The binder covered a broad surface of an NAD(P)-binding domain-containing protein, running from a pair of glycine-containing loops, across a patch of aromatic and polar side chains, to a largely hydrophobic helical region. All structures and binding effects described here were predicted by computation, and none was measured.

Target sequence: MSIVVTGATGHLGRHVVRQLLDKVPADQVTAVVRNRDKAADLADLGVRLAVADYNAPETFDSVFAADDRVLLISGNEFDKGRVRQHTVVIEAAKKAGVALLAYTSAPSSLKAALADDHRATEEVLVGSGVPYTLLRNGWYHENYTEQLAPVLEHGAVVQAAGEGRISSASRADYAAAAVAVLTGEGHENTAYELGGDEAWSFAEYAAELSRQTGREITYNPVSVEDYTGILTGAGVPGPLADVFAGVDAAIGKGELVVSTGDLSRLAGRPTTPLAEAVAVALKG

Starting binder sequence: MKKLDKLKTPESYIEFAKEQVIAFFQNGSNLEILSDEILRQFAEFVAENLGESEDDYDPEELI

Predicted starting complex, target first:
């Protein structure tokens, strides 16, 4: 039995691999990569590497084995359709007779178009007959705490989310839930709605930044229409501006509030508070 | 203290948004949620604003 992680060279994947190594021997973990040269850090940890190309489905013929537990981290490659790529993985896992395929999905409450690929992938997986777990990951703290330079320079948080709230958590928190599923029992054919223990608003985020820096940092809400115009005025391509504005609109509608408690329960600890994530980001 | 002046004009909001979007890309925020086409456009936008080529970015390293 092996634990196989796709997307292992991404930010979430690296957290998952590192946390797996606290629980299982490295030679029981396989990272699926497109290029061995870019996975040297994972190889240095003693993790096995499997080279596979989603655009050449036959390269997956030897990646999975019976009784393996697989994490499909939602992928992205330039010029490629990711639902089709996810389907390649699901079909290869089915053919191999894997014990479990866990998929990093989006919260069921999220109605924005960026969730469409996740819904489509869930339908393929649920209909496949492979024993599955849906890890419906909420939002990351890192989406905001890694944007601090312009906020600190201008003294403002600018978003089109009104008074909307977010149940974000850290990438490490979401990885802990994935690791619990991959190393534990009883998660077959289950969907988890994963979000941080507390929901926060951008007004609260600005106040927390002010408190930790000793500066006045304001929340400057703008309308979705004005935000889109600001982004396109900055030269942001229209489709990308629509993604940013659509996420903020979804926040304003409460679509990123997740209150199930699934994440902290799977992680076996409280999720990382936003204030702690801010403190870490301000040190870096 | 010019750096702490609040955003006052449409032009200042545009400059803020450019910086914010570039920072989002450079720091590897949730880029894995973007479709392939949108991620390519994002890389092109960032490269143009930094005087780089989008061919210098590897999508595997961005997500």
């Amino acid at each position: 039995m092996s634990i196989v992680v796709t997307g292992a060279t991404g930010h979430l994947g690296r957290h998952v691999v590192r946390q797996l190594l606290d629980k299982v021997p490295a030679d029981q973990v396989t990272a699926v990569v497109r290029n061995r040269d870019k996975a040297a850090d994972l190889a240095d940890l003693g993790v096995r590497l499997a080279v596979a190309d989603y655009n050449a489905p036959e390269t997956f013929d030897s990646v999975f084995a019976a009784d393996d537990r697989v994490l499909l981290i939602s992928g992205n490659e330039f010029d490629k359709g990711r639902v089709r790529q996810h389907t390649v993985v699901i079909e290869a896992a089915k053919k191999a007779g894997v014990a479990l395929l866990a998929y990093t999905s989006a919260p069921s409450s999220l109605k924005a178009a960026l969730a469409d690929d996740h819904r489509a992938t869930e339908e393929v997986l649920v209909g496949s007959g492979v024993p599955y777990t849906l890890l419906r990951n909420g939002w990351y703290h890192e989406n905001y705490t890694e944007q601090l330079a312009p906020v600190l320079e201008h003294g403002a948080v600018v978003q089109a989310a009104g008074e909307g709230r977010i149940s974000s958590a850290s990438r490490a928190d979401y990885a802990a839930a994935a690791v619990a599923v991959l190393t534990g029992e009883g998660h077959e054919n289950t969907a988890y709605e994963l979000g941080g223990d507390e929901a926060w608003s951008f007004a609260e985020y600005a106040a927390e930044l002010s408190r930790q820096t000793g500066r006045e940092i304001t929340y400057n809400p703008v309308s979705v229409e004005d935000y889109t115009g600001i982004l396109t005025g900055a030269g942001v391509p229209g489709p990308l501006a629509d993604v940013f504005a659509g996420v903020d609109a979804a926040i304003g509608k409460g679509e990123l509030v997740v209150s199930t408690g699934d994440l902290s329960r799977l992680a076996g600890r409280p999720t990382t508070p936003l204030a702690e994530a801010v403190a870490v980001a301000l040190k870096g | 203290m010019k750096k702490l002046d609040k955003l006052k004009t449409p032009e200042s909001y545009i400059e803020f948004a450019k910086e914010q979007v570039i920072a989002f890309f450079q720091n590897g925020s949730n880029l894995e949620i973007l479709s392939d086409e949108i991620l390519r456009q994002f890389a092109e936008f960032v490269a143009e604003n930094l005087g780089e080529s989008e061919d210098d970015y590897d999508p595997e390293e961005l997500i």

The starting design was a 63-residue minibinder with two helices. The first lay against target residues including Gln147, Pro150 and Val158, and the second reached from Phe78 to Pro239 and Leu240, with both helices touching Phe244. The connecting loop ran past target Trp139, Tyr140 and Asn143, while the acidic C-terminal tail approached target Arg34 and Lys38.

## Round 1: Asn30→Asp

Versus the starting design, the Asn30→Asp variant was predicted to be a far weaker binder. Asn30, in the connecting loop, had rested against target Tyr140 and Asn143 and hydrogen-bonded to the latter through its backbone. The variant could not be placed reliably on the target. Aspartate is close to asparagine in shape, so the likely cost was a negative charge in a partly enclosed site.

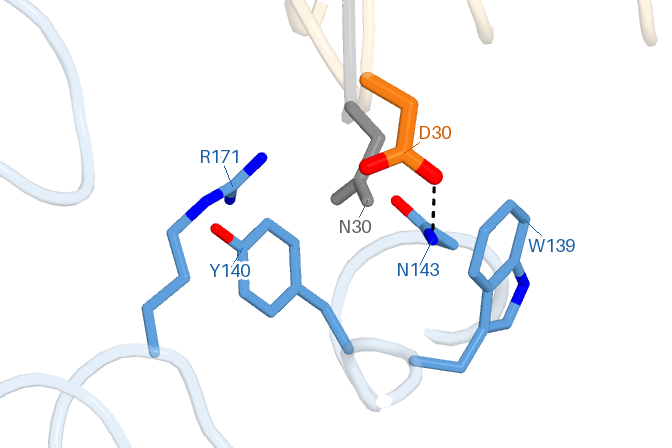
Asn30→Asp near target Trp139, Tyr140 and Asn143, with the old side chain in gray, the new one in orange and target residues in blue. Only one of the repeated predictions is pictured each time, with dashes for its possible hydrogen bonds; the text counts only contacts that most of the models share.

## Round 2: Leu34→Met

Leu34→Met pushed predicted binding downward. Leu34, also in the connecting loop, had made a backbone hydrogen bond to target Asn76. Methionine could in principle make the same bond, and with no dependable model of the new complex, the contacts left the loss unexplained.

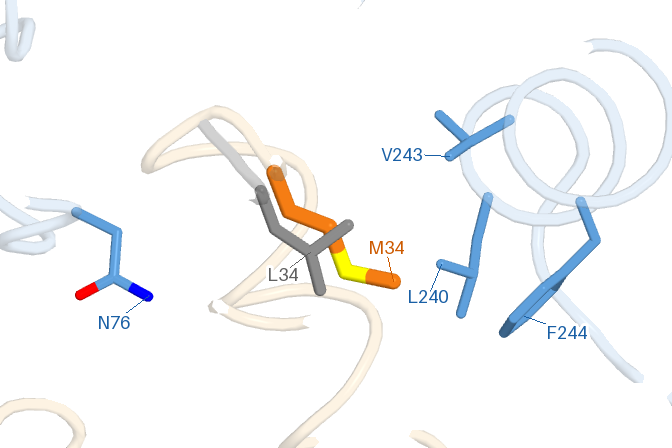
Leu34→Met beside target Asn76, Leu240, Val243 and Phe244.

## Round 3: Leu31→Phe + Glu60→Tyr

With Leu31→Phe + Glu60→Tyr on the binder, computed binding was down against the starting design. Leu31 had no lasting contact with the target, whereas Glu60, in the tail, had lain against target Arg34. The variant's position was uncertain. Removing an acid beside an arginine may have hurt, but so may the added bulk in the loop.

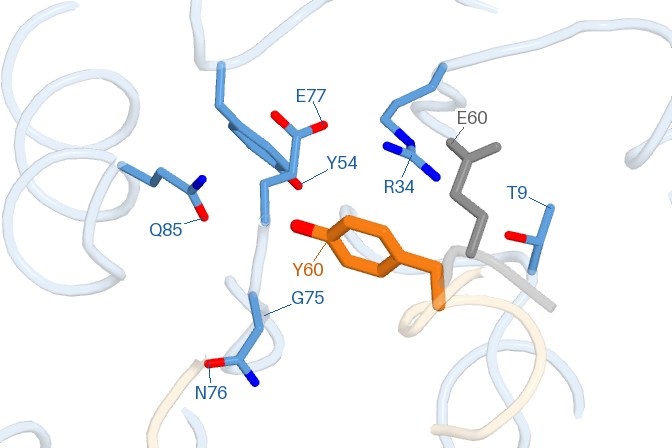
Glu60→Tyr with target Arg34, Tyr54 and Asn76 among its surroundings.

## Round 4: Glu60→Leu

The Glu60→Leu variant was expected to bind more weakly than the starting design. It gave no trustworthy bound structure, but it did test the tail position alone. Since neither leucine nor the earlier tyrosine is negatively charged, both results were consistent with a preference for a carboxylate near target Arg34.

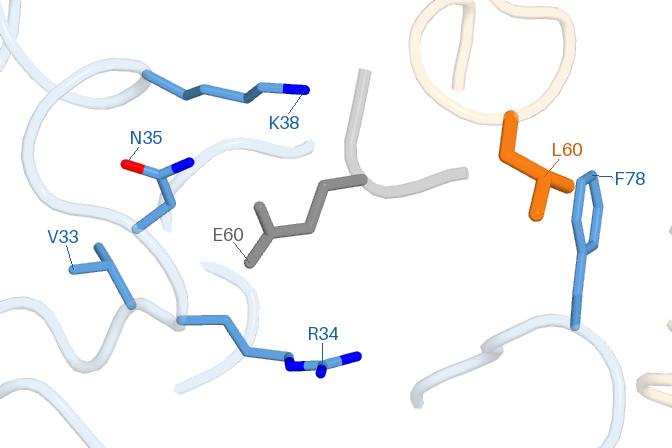
Glu60→Leu near target Arg34 and Lys38, with the variant laid onto the earlier design's pose.

## Round 5: Asp36→Ile + Phe45→Tyr

Together, Asp36→Ile + Phe45→Tyr lowered modelled binding. In the second helix, Asp36 had touched target Phe78 and Asp79 and hydrogen-bonded to the backbone of Gly81, while binder Phe45 had covered target Gly235, Val236 and Pro237. Isoleucine cannot make a side-chain hydrogen bond, and tyrosine brings a hydroxyl to a nonpolar patch. Either could have mattered, and the complex was too uncertain to say which.

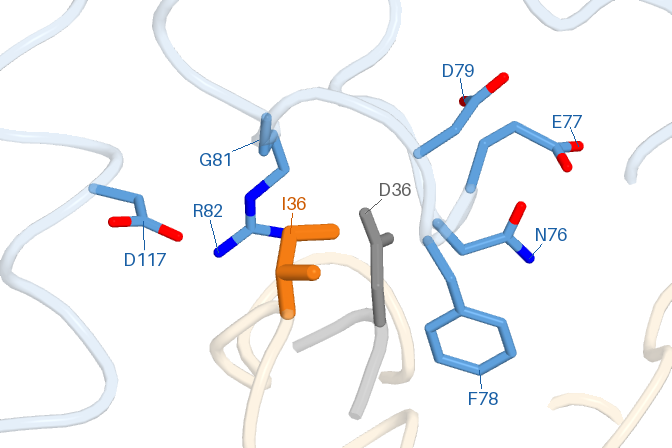
Asp36→Ile beside target Phe78, Asp79 and Gly81.

## Round 6: Gln20→Arg

Gln20→Arg left predicted binding below that of the starting design. From the first helix, Gln20 had hydrogen-bonded to target Gln147 and Tyr227. No convincing placement emerged with arginine, whose longer, charged side chain donates hydrogen bonds but cannot accept them. The site probably suited a neutral amide better.

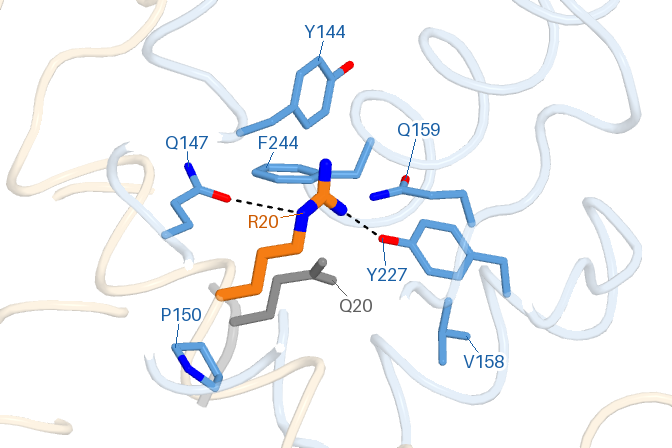
Gln20→Arg among target Gln147, Val158 and Tyr227.

## Round 7: Phe24→His + Asp58→Phe

Versus the starting design, Phe24→His + Asp58→Phe gave the weaker predicted binder. Phe24 had pressed against target Asn143 and Phe244, and binder Asp58 had formed a salt bridge with target Lys38. The pair made a hydrophobic contact residue more polar and removed the bridging charge. Their effects could not be separated, and the new contacts remained unresolved.

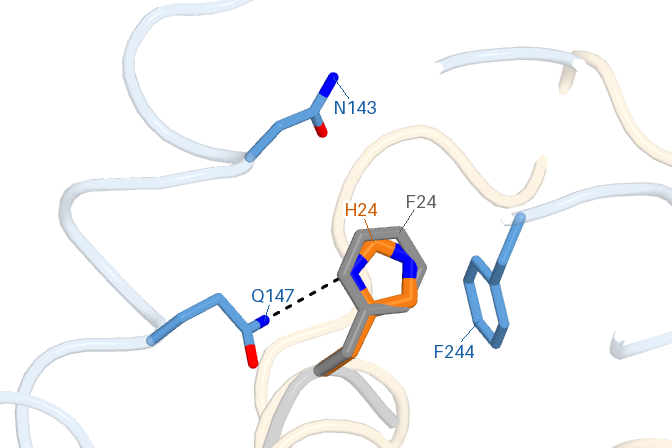
Phe24→His next to target Asn143, Gln147 and Phe244.

## Round 8: Asn27→His + Phe45→Val

Asn27→His + Phe45→Val drove computed binding sharply downward. Asn27 had hydrogen-bonded to the backbone of target Glu146, a geometry that histidine might not reproduce. Valine was probably too short to cover target Gly235 to Pro237 as the binder's Phe45 had. Lacking a reliable complex, both explanations were tentative, and the starting design remained the best design so far.

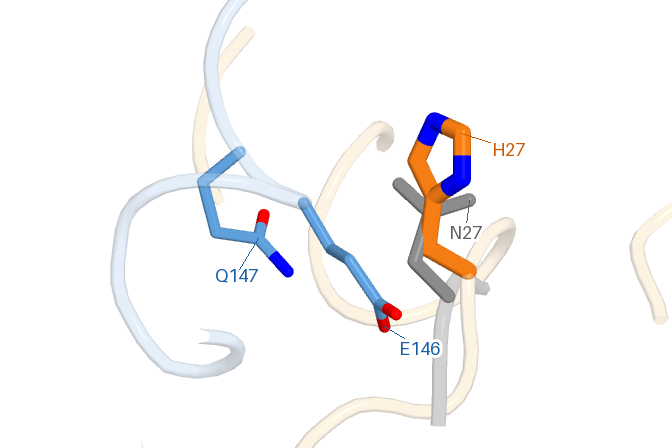
Asn27→His alongside target Glu146 and Gln147.

## Round 9: Glu54→Ile

With Glu54→Ile, predicted binding rose far above that of the starting design, and the change was carried forward. Glu54, in the tail, had made no persistent target contact, but isoleucine settled against target Phe78. That ring was already bordered by binder Leu39, Arg40, Ala43 and Pro59, so isoleucine plausibly extended a hydrophobic cluster around it. Binder Asp36 also gained a backbone hydrogen bond with target Asp79, although the binder's Lys6 and Glu61 lost their salt bridges.

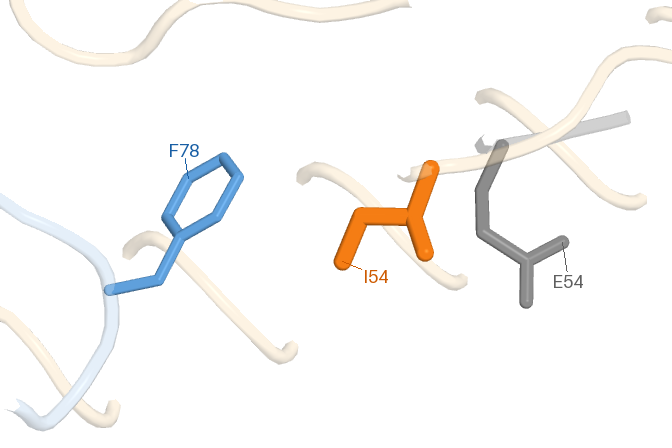
Glu54→Ile and target Phe78.

## Round 10: Ile33→His + Pro59→Tyr

Versus the best design so far, Ile33→His + Pro59→Tyr was predicted to bind about equally well, and it was not kept. Histidine preserved the contacts with target Arg82, Leu114 and Trp139, reached Ala106 and hydrogen-bonded to His118. Tyrosine stayed on target Glu77 and Phe78 but lost Asn76, and binder Asp36 gave up its backbone bond to target Asp79. Gains and losses may have cancelled.

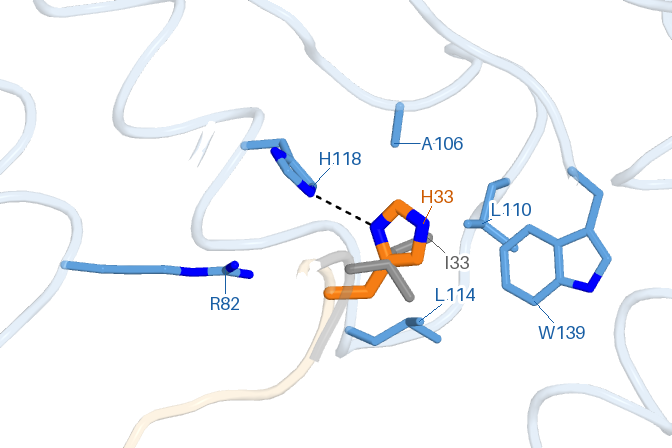
Ile33→His among target Ala106, Leu114, His118 and Trp139.

## Round 11: Phe24→Met + Asn30→His

Phe24→Met + Asn30→His pushed modelled binding upward, and both changes were retained. Methionine still touched target Gln147 and Phe244 but no longer Asn143. Histidine gave up the asparagine's hydrogen bonds to target Tyr140 and Asn143, stayed against Trp139 and Asn143, and newly reached Tyr144 and Phe244. A ring among these aromatic residues may have been worth more than the lost bonds, though neither change was tested alone.

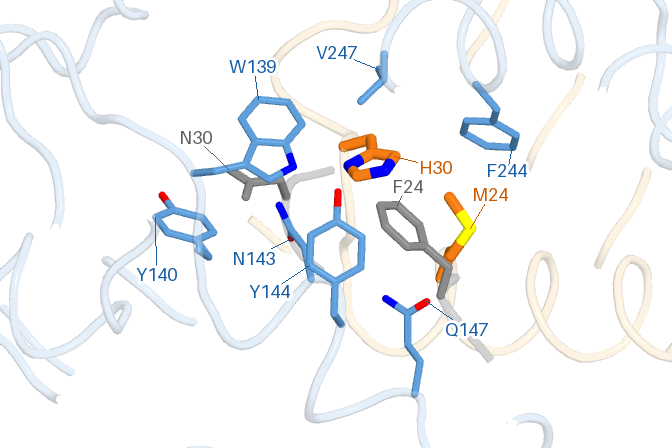
Phe24→Met + Asn30→His with target Trp139, Asn143, Tyr144 and Phe244.

## Round 12: Met1→His + Ile33→Val

With Met1→His + Ile33→Val, computed binding was essentially flat against the best design so far, which stayed unchanged. Met1 had only grazed the target, and histidine found no regular partner there. Valine met target Leu114 and Trp139 just as isoleucine had. Together with round 10, this suggested some tolerance at binder position 33.

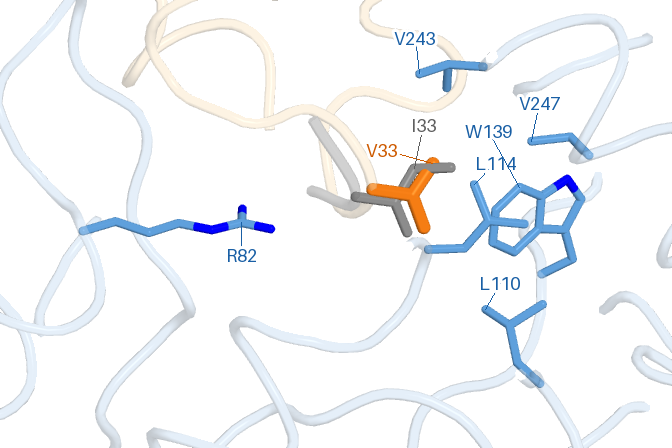
Ile33→Val near target Leu114 and Trp139.

## Round 13: Leu7→Ser + Ser29→Gln

The Leu7→Ser + Ser29→Gln variant was a weaker predicted binder than the best design so far. Leu7 had leaned on target His154 and Ala156, contacts that the small, polar serine did not sustain. Glutamine reproduced the hydrogen bonds of binder Ser29 to target Asn143 and Gln147. The missing leucine was thus the likelier cause, although the changes came together and contacts also shifted elsewhere.

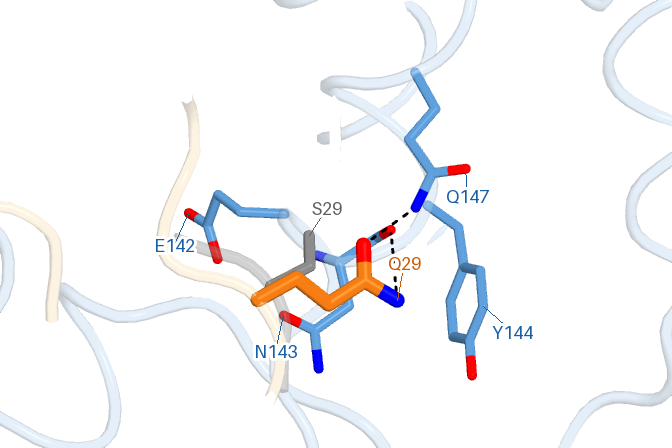
Ser29→Gln beside target Asn143 and Gln147.

## Round 14: His30→Ile

His30→Ile moved predicted binding downward. Isoleucine kept target Trp139 and Phe244 within reach but lost Asn143 and Tyr144. Hydrophobic character alone therefore seemed insufficient here, perhaps because a flat ring spanned the site better than a branched aliphatic group.

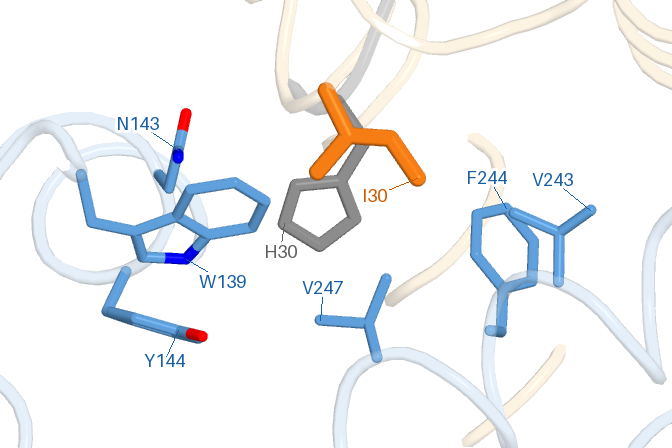
His30→Ile among target Trp139, Asn143, Tyr144 and Phe244.

## Round 15: His30→Tyr + Glu37→Lys

With His30→Tyr + Glu37→Lys, modelled binding was up on the best design so far, and both changes were carried forward. Tyrosine kept all of the histidine's partners, extended to target Val247 and hydrogen-bonded to Tyr144, as might suit a longer ring with a polar tip. Binder residue 37 only brushed target Asp79 before and after, though lysine may have eased charge repulsion. The contacts pointed toward tyrosine without isolating its contribution.

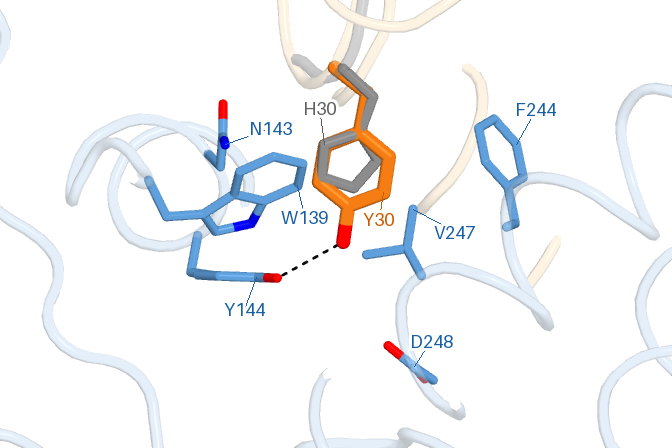
His30→Tyr among target Trp139, Tyr144, Phe244 and Val247.

## Round 16: Val21→Leu + Asp58→Pro

Versus the best design so far, Val21→Leu + Asp58→Pro was expected to bind more weakly. Leucine remained on target Phe244 but exchanged Val236 for Leu231. Proline lost the aspartate's salt bridges to target Arg34 and Lys38 and scarcely reached the latter. As in round 7, removal of this acid accompanied a decline, but in both cases the other change could have been responsible.

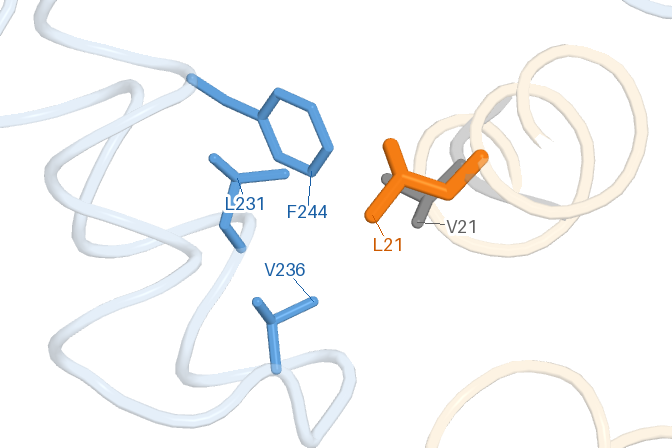
Val21→Leu near target Leu231, Val236 and Phe244.

## The resulting design and the target's preferences

The best design overall came from round 15 and was predicted to bind far better than the start, from which it differed by Phe24→Met + Asn30→Tyr + Glu37→Lys + Glu54→Ile.

Final binder sequence: MKKLDKLKTPESYIEFAKEQVIAMFQNGSYLEILSDKILRQFAEFVAENLGESIDDYDPEELI

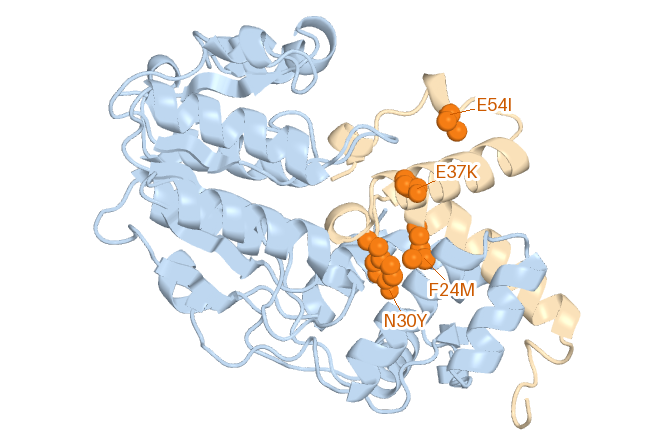
The whole final complex, with the target in pale blue, the binder in pale orange and side chains that differ from the start as orange spheres.

The predictions most clearly favored a hydrophobic side chain, here isoleucine, at binder position 54 against target Phe78. They also favored a ring with a polar group at position 30, among target Trp139, Tyr144 and Phe244, where tyrosine did best in the company of binder Met24 and Lys37. Aspartate and isoleucine were the residues to avoid at that position.

Elsewhere in the binder, the predictions favored keeping the neutral amide of Gln20, the leucine at position 34 and the acid of Glu60 near target Arg34. Paired changes gave less direct support for nonpolar packing at positions 7, 21, 24 and 45, for the short hydrogen-bonding side chains of Asn27 and Asp36, and for Asp58 facing target Arg34 and Lys38. Positions 1, 33 and 59 appeared more permissive. In general, the predictions favored covering the target's aromatic residues closely, and disfavored removing the tail acids at positions 58 and 60 or making established hydrophobic contacts much smaller.